# Reading a nanobody interface on the ribonuclease VapC

The starting design is a nanobody that meets the ribonuclease VapC with all three of its CDR loops. Structures and outcomes here are computed, so take every effect on binding as a prediction rather than a measurement.

Target sequence: MNYLLDTNVVSELRKPARRADKAVRSWIAARAPADLYLSAITLLEIELGIARLSRRDGTQSDRLRSWLENDLLDVFNGRILPVDVPVARHAGRLHVPDPRPERDALIAATATAHHMTVVTRNAADFEPMQVSVTNPWL

Starting nanobody: QVQLQESGGGLVEAGGSLRLSCLGSGLYSYIYRTGWFRQAPGKEREFVASISFARGRTNYADSVKGRFTISRDNAKNTVYLQMSSLKPEDTAVYYCAGKHLLPDIVWGQGTQVTVSS

The predicted pose of the binder on its target:
Amino acid sequence: MNYLLDTNVVSELRKPARRADKAVRSWIAARAPADLYLSAITLLEIELGIARLSRRDGTQSDRLRSWLENDLLDVFNGRILPVDVPVARHAGRLHVPDPRPERDALIAATATAHHMTVVTRNAADFEPMQVSVTNPWL
Amino acid sequence: QVQLQESGGGLVEAGGSLRLSCLGSGLYSYIYRTGWFRQAPGKEREFVASISFARGRTNYADSVKGRFTISRDNAKNTVYLQMSSLKPEDTAVYYCAGKHLLPDIVWGQGTQVTVSS
Repeated sequence: MNYLLDTNVVSELRKPARRADKAVRSWIAARAPADLYLSAITLLEIELGIARLSRRDGTQSDRLRSWLENDLLDVFNGRILPVDVPVARHAGRLHVPDPRPERDALIAATATAHHMTVVTRNAADFEPMQVSVTNPWL
Repeated sequence: QVQLQESGGGLVEAGGSLRLSCLGSGLYSYIYRTGWFRQAPGKEREFVASISFARGRTNYADSVKGRFTISRDNAKNTVYLQMSSLKPEDTAVYYCAGKHLLPDIVWGQGTQVTVSS
């Protein structure tokens, strides 16, 4: 089973064991790293978060940058999925009949295209888009 | 469980060379970066070198740049530290360390390197 991790799961992965949610850590520990994927949209959201943080806490922003460059990109090397033509086309269709948050639609479409389960704290946000979803906090 | 086992330590004269090996076993596929740290008596454990599993990106402490080379053989689950131009101040217990997806560090048992003048 292949899993597409949302940004909130990735943020939890960065935390040391004492600070991280135990259920999330246990869920991740039970999976082979080769089954875990990111969307390029998740990378976009991480970059955005680092940029926003730099305006109010440059030291923490530098720590997140270092973690991204020296850890995350190595861990998920070869497993960060692009928004390609099939994904873009499916994501566009997800906005009818009801508009969806743009980034969530792109993540859901990525999961559909690759037959993956979306892993997120916000499972309710993905359920209307008819993708397999799991919330490791529960 | 991930286990790391160092080998290749010993006594060597100043200016000499040694090659340390770190063999990974168990759930070693969960390790994305392996490296070497060292600890001299009465001092804190310090970073020496690291190499990433997927991209082969290397980092070195300033004190060892140009003298030590880290490399890997992924087929053998082994990381090497080639130490050249050894100095008495390189005397320490050398530990292999692995960093896995959860940001914990797995440590080996250590191997003694002693550089005599």

Numbering runs sequentially along each chain, not by an antibody scheme. The binder's CDR1 reaches the target's P33 and D71, CDR2 lies near its D74 and N77, and CDR3 spans its R25, I28, D71 and V75. Mutations are always in the binder, and the starting design is the first running best.

## 1. R55→N + L102→D

In CDR2, R55 forms a salt bridge with target D74 and a hydrogen bond to the E69 backbone. In CDR3, L102 rests on target R25, I28 and A29. How does R55→N + L102→D look for predicted binding?

Poor; it deteriorates. The pose shifts, N55 only grazes the target, and D102 pairs with target R25 and the L13 backbone. These polar contacts may not repay the lost leucine packing, though either mutation could be responsible.

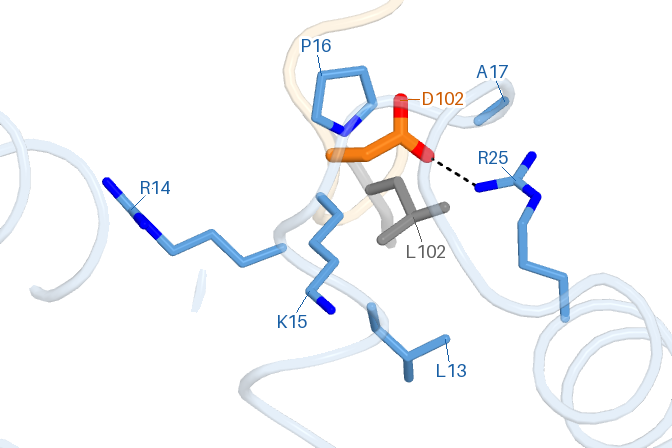
L102→D near target L13 and R25, with the old binder overlaid on the new pose, the old side chain gray, the new one orange and target residues blue. Dashes in these pictures mark polar contacts in a single prediction; the text follows the consensus of the predictions, so the two can differ.

## 2. Y30→R + A54→S

Y30 in CDR1 lies against target A32 and P33, while A54 in CDR2 touches target N77. Is this variant predicted to bind more tightly or more loosely than the running best?

More loosely. R30 keeps only the P33 contact. S54 bonds to the backbone of target D74, but binder S52 loses its own bond to that residue. The contacts do not single out a cause.

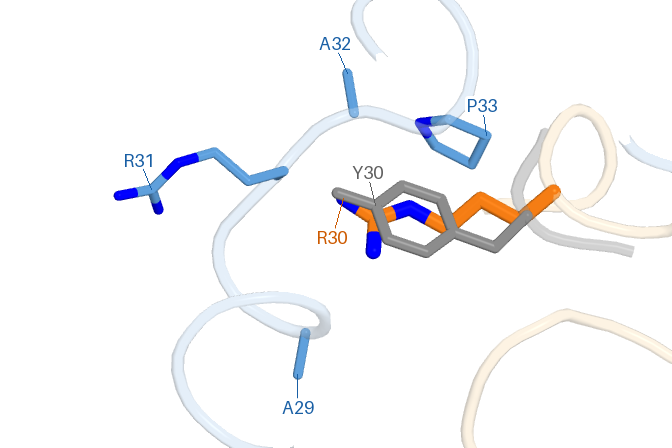
Y30→R beside target A32 and P33.

## 3. Y30→F + D104→W

Y30 covers target A32 and P33, and D104 in CDR3 makes a salt bridge with target R25. Does the pair raise, lower or preserve predicted binding?

It lowers it sharply, leaving no reliable pose. Phenylalanine removes only a hydroxyl, whereas tryptophan replaces a charge with bulk, but their effects cannot be separated.

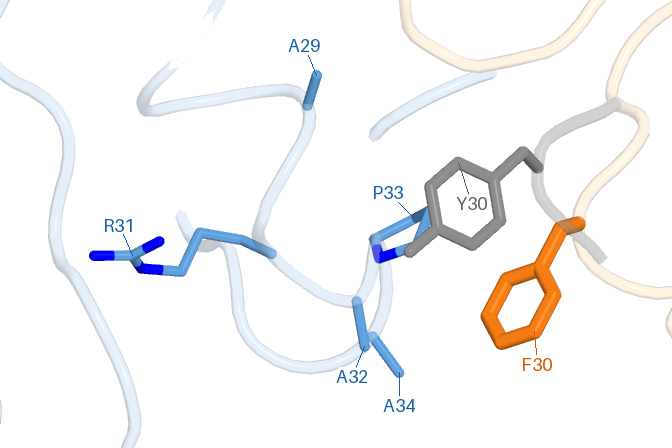
Y30→F near target R31, A32 and P33.

## 4. K99→R + L101→M

In CDR3, K99 pairs with target D71, and L101 nestles against target I28 and V75. What is the outlook for modelled binding?

Unremarkable; it is about the same, so the running best stays. R99 keeps the salt bridge, and M101 reaches target L13, P33, L36, V75 and F76. Preserving charge and hydrophobicity seems sufficient, and the wider contact brings no evident gain.

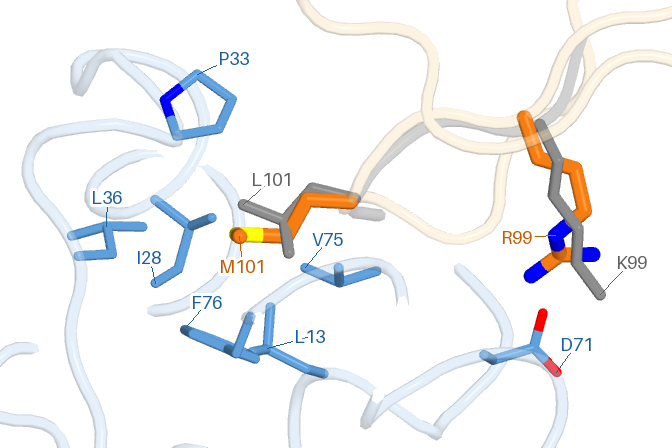
K99→R and L101→M with target D71, P33, V75 and F76.

## 5. Y32→D + L102→I

Y32 in CDR1 hydrogen-bonds to target D71 and lays its ring on D71 and V75. L102 sits on the target helix carrying I28. Should we expect a tighter or a looser binder?

A far looser one, with no dependable pose. Aspartate removes the ring and probably repels target D71, although the branched isoleucine may also fit poorly.

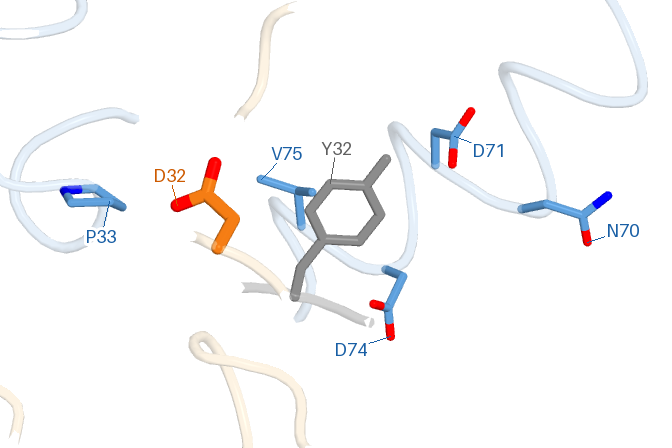
Y32→D facing target D71, D74 and V75.

## 6. Y30→D + Y32→D

These tyrosines contact target P33 and the D71/V75 patch, respectively. Does replacing both raise, lower or maintain computed binding?

It lowers it greatly, and the model cannot settle on a placement. Losing two rings while adding negative charge near an acidic surface is a plausible explanation.

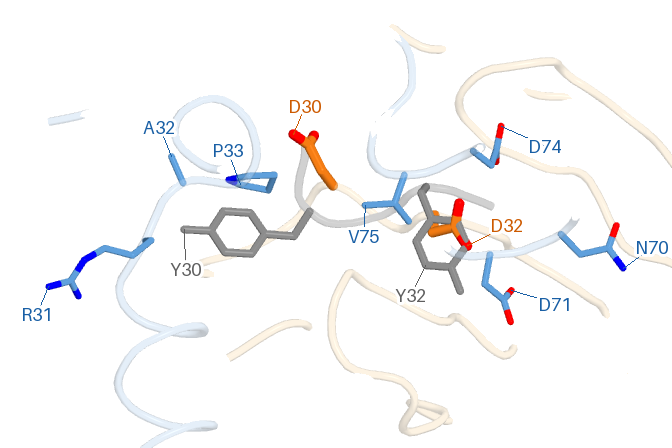
Y30→D and Y32→D with target P33, D71 and V75.

## 7. R55→E + D104→P

R55 and D104 form salt bridges with target D74 and R25, respectively. How does this pair look for predicted binding?

Essentially unchanged, and the running best stands. E55 only brushes target N77, and P104 makes no lasting contact. However, binder R57 takes over target D74, and binder P103 forms a backbone hydrogen bond to target R25. Neighbors apparently compensate for both bridges.

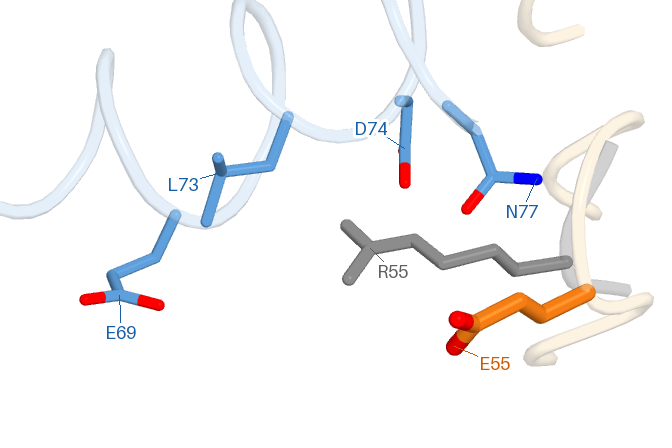
R55→E near target E69, D74 and N77.

## 8. Y32→R + L101→M

Y32 bonds to target D71, and both it and L101 touch target V75. Is the modelled grip tighter or looser than the running best's?

Much looser, with no trustworthy pose. M101 was tolerated in design 4, so suspicion falls on R32. A charge that complements the target's aspartates seems no substitute for the ring.

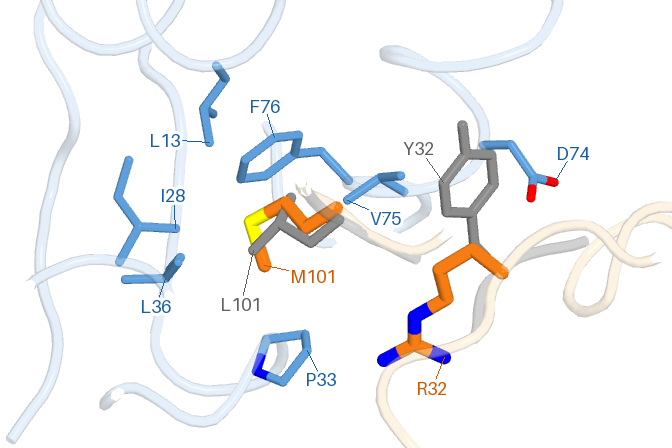
Y32→R and L101→M around target P33, D74 and V75.

## 9. Y32→W + A54→L

Y32 lies on target D71 and V75, and little A54 meets target N77. Will these larger side chains raise, lower or preserve expected binding?

They lower it steeply, and no convincing complex emerges. Tryptophan is still aromatic, but it or the leucine may be too large for the space.

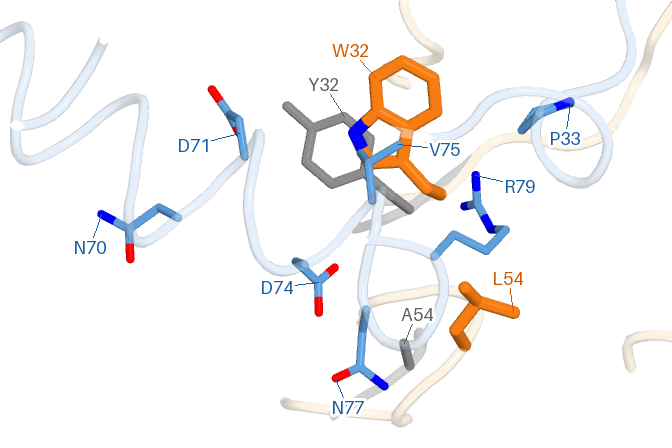
Y32→W and A54→L near target D71, V75 and N77.

## 10. Y32→L + K99→Y

Y32 and K99 both engage target D71, through a hydrogen bond and a salt bridge. What are the prospects for predicted binding?

Very poor, and the pose is uncertain. Leucine cannot make the hydrogen bond and tyrosine lacks the charge, so D71 probably loses two partners at once.

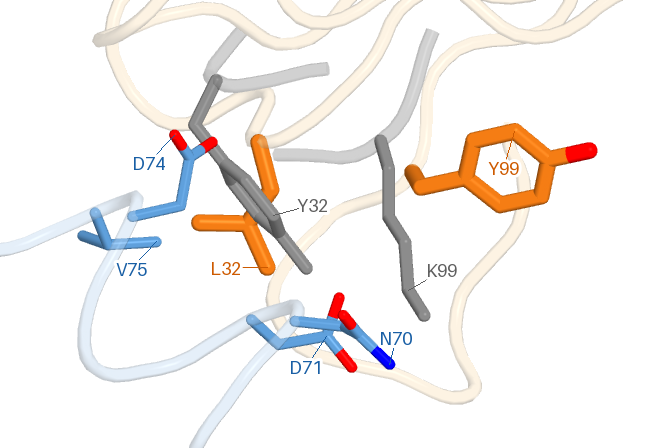
Y32→L and K99→Y beside target D71 and V75.

## 11. Y30→V + S52→R

Y30 leans on target A32 and P33, while S52 in CDR2 hydrogen-bonds to target D74. Is this design predicted to hold on more tightly or more loosely?

Far more loosely, without a reliable placement. Arginine may be too long for a serine's place despite its suitable charge, or valine may cover P33 poorly.

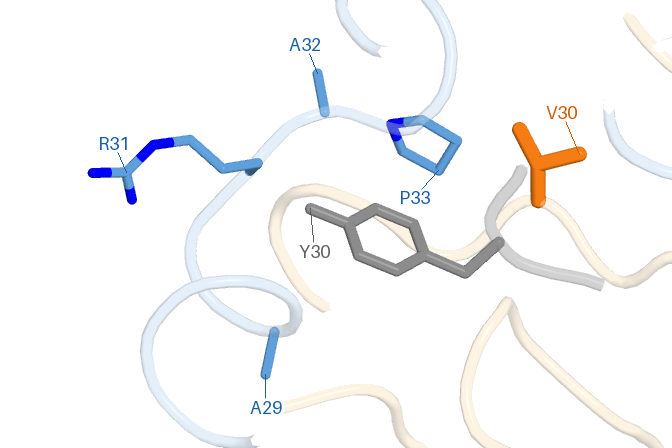
Y30→V next to target A32 and P33.

## 12. Y32→K + S52→E

Y32 and S52 hydrogen-bond to target D71 and D74, respectively. Does this pair raise, lower or preserve modelled binding?

It lowers it heavily, and no credible pose results. Lysine gives up the ring, and glutamate would bring like charge toward target D74. Either could be costly.

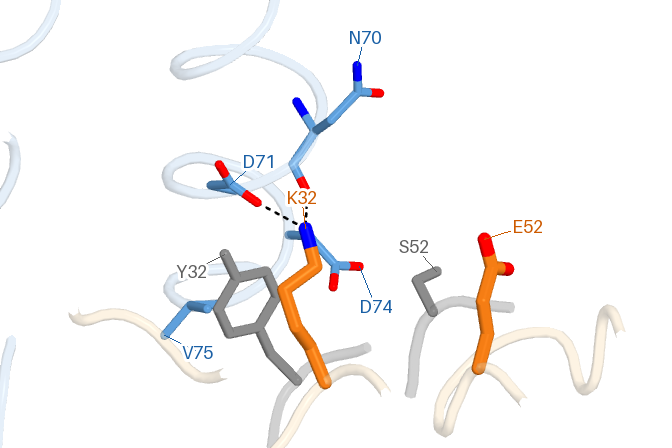
Y32→K and S52→E near target D71 and D74.

## 13. S29→N + L101→I

S29 in CDR1 has no consistent target contact, and L101 touches target I28 and V75. How does the pair look for predicted binding?

Promising; it improves, and this becomes the running best. N29 skims target P33, while I101 sits against P33 and V75. Binder Y30 gains a bond to the target's A29 backbone, binder R57 bonds to target N70, and binder P103 meets target L13. The loops may seat better, though neither mutation can claim sole credit.

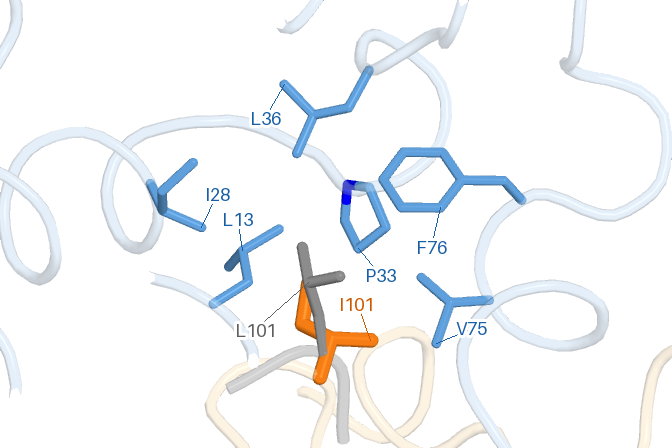
L101→I among target I28, P33 and V75.

## 14. Y30→W + Y32→Q + D104→R

Y30 now bonds to the backbone of target A29 and R31 and touches P33. Y32 holds target D71, and D104 pairs with target R25. Is predicted binding tighter or looser?

Far looser, with no dependable pose. Position 32 again loses its ring, and R104 may repel target R25. The part played by W30 is unclear.

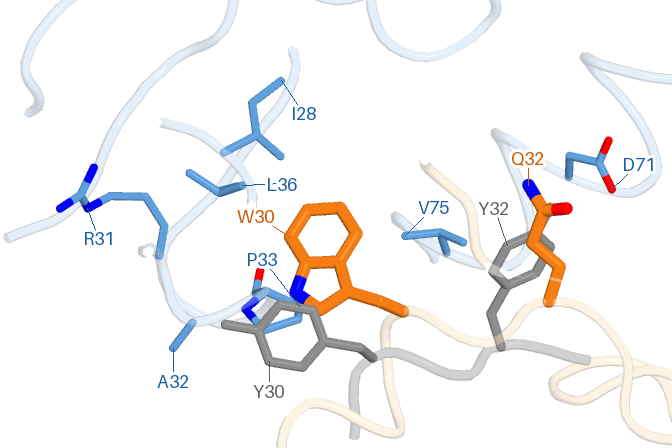
Y30→W and Y32→Q with target P33, D71 and V75.

## 15. Y30→R + P103→G

Y30 contacts target P33 and the nearby backbone, while P103 in CDR3 rests on target L13 and R14. Do these mutations raise, lower or preserve computed binding?

They raise it, giving a new running best. R30 keeps the tyrosine's contacts. G103 lets go of the target, but binder L102 gains a backbone hydrogen bond to target R25, perhaps because glycine frees the loop. Y30→R also appeared in the poorer design 2, so context seems to matter.

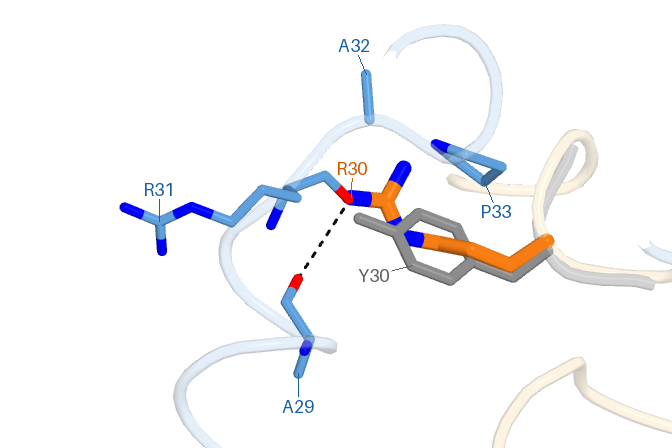
Y30→R alongside target A29, R31 and P33.

## 16. N29→G + R30→P + Y32→F

N29 grazes target P33, R30 bonds to the target's A29 and R31 backbone, and Y32 bonds to target D71. What is the outlook for modelled binding?

Poor; it weakens, and the running best stays. G29 and P30 remain by target P33, and F32 still lies on target D71 and V75, but the hydrogen bonds from positions 30 and 32 vanish, a likely cost. This is the only Y32 replacement to retain a pose, suggesting that ring shape matters.

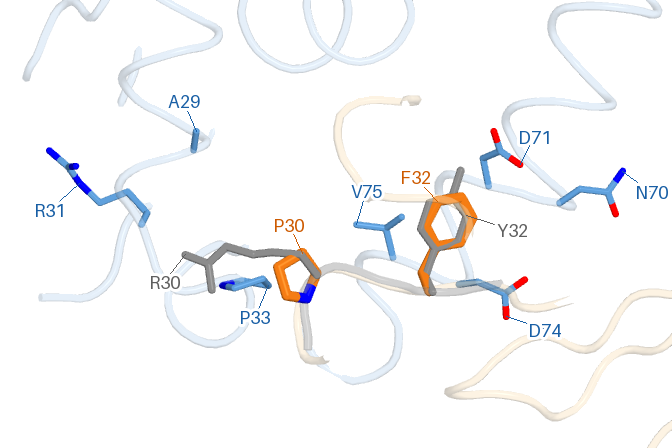
R30→P and Y32→F near target P33, D71 and V75.

## 17. R30→H + T34→V + R55→K

R30 holds the target's A29 and R31 backbone, and T34 in CDR1 makes no stable target contact. R55 engages target D74 and the E69 backbone. Is this variant predicted to be tighter or looser than the running best?

Tighter, and it takes over. H30 preserves the arginine's contacts, V34 stays off the target, and K55 only brushes target N77. Binder R57 loses its bond to target N70 but pairs with D74. The contacts do not explain the gain.

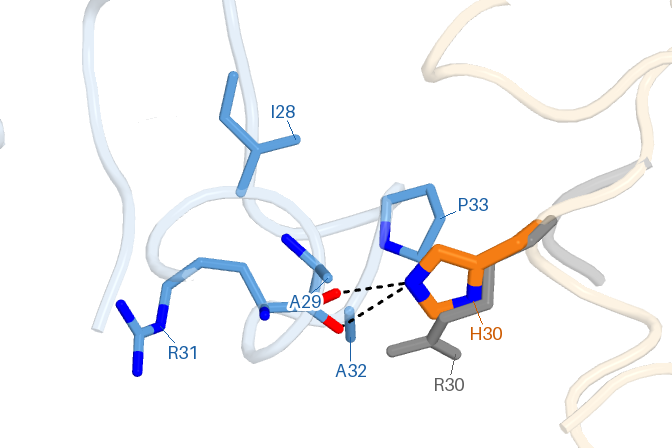
R30→H with target A29, R31 and P33.

## What the target asks of a binder

Design 17 is the overall best. It carries S29→N + Y30→H + T34→V + R55→K + L101→I + P103→G, has a confidently modelled interface, and is predicted to bind far better than the start.

Final sequence: QVQLQESGGGLVEAGGSLRLSCLGSGLYNHIYRVGWFRQAPGKEREFVASISFAKGRTNYADSVKGRFTISRDNAKNTVYLQMSSLKPEDTAVYYCAGKHILGDIVWGQGTQVTVSS

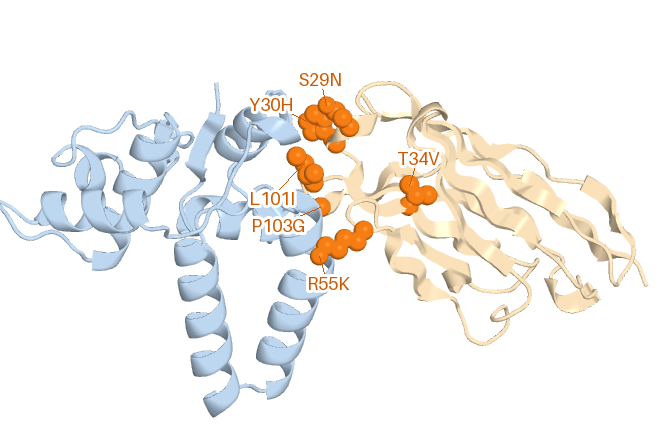
The whole final complex, with the target pale blue, the binder pale orange and side chains that differ from the start as orange spheres.

The predictions favor tyrosine at binder position 32, with its ring on target V75 and its hydroxyl toward D71. Positive side chains suit that acidic patch: binder R33 and K99 pair with target D71, and binder R57 with D74. Binder I101 and L102 supply hydrophobic cover for target P33, V75, I28 and A29. Position 30 does well with a hydrogen-bond donor for the target's A29 and R31 backbone, and position 103 accepts glycine. Binder D104 complements target R25, though that bridge, like the one from position 55, appears replaceable.

The predictions argue against replacing binder Y32 and, less certainly because the mutations came in groups, against bulky residues at 52, 54 or 104, or an acid in place of L102.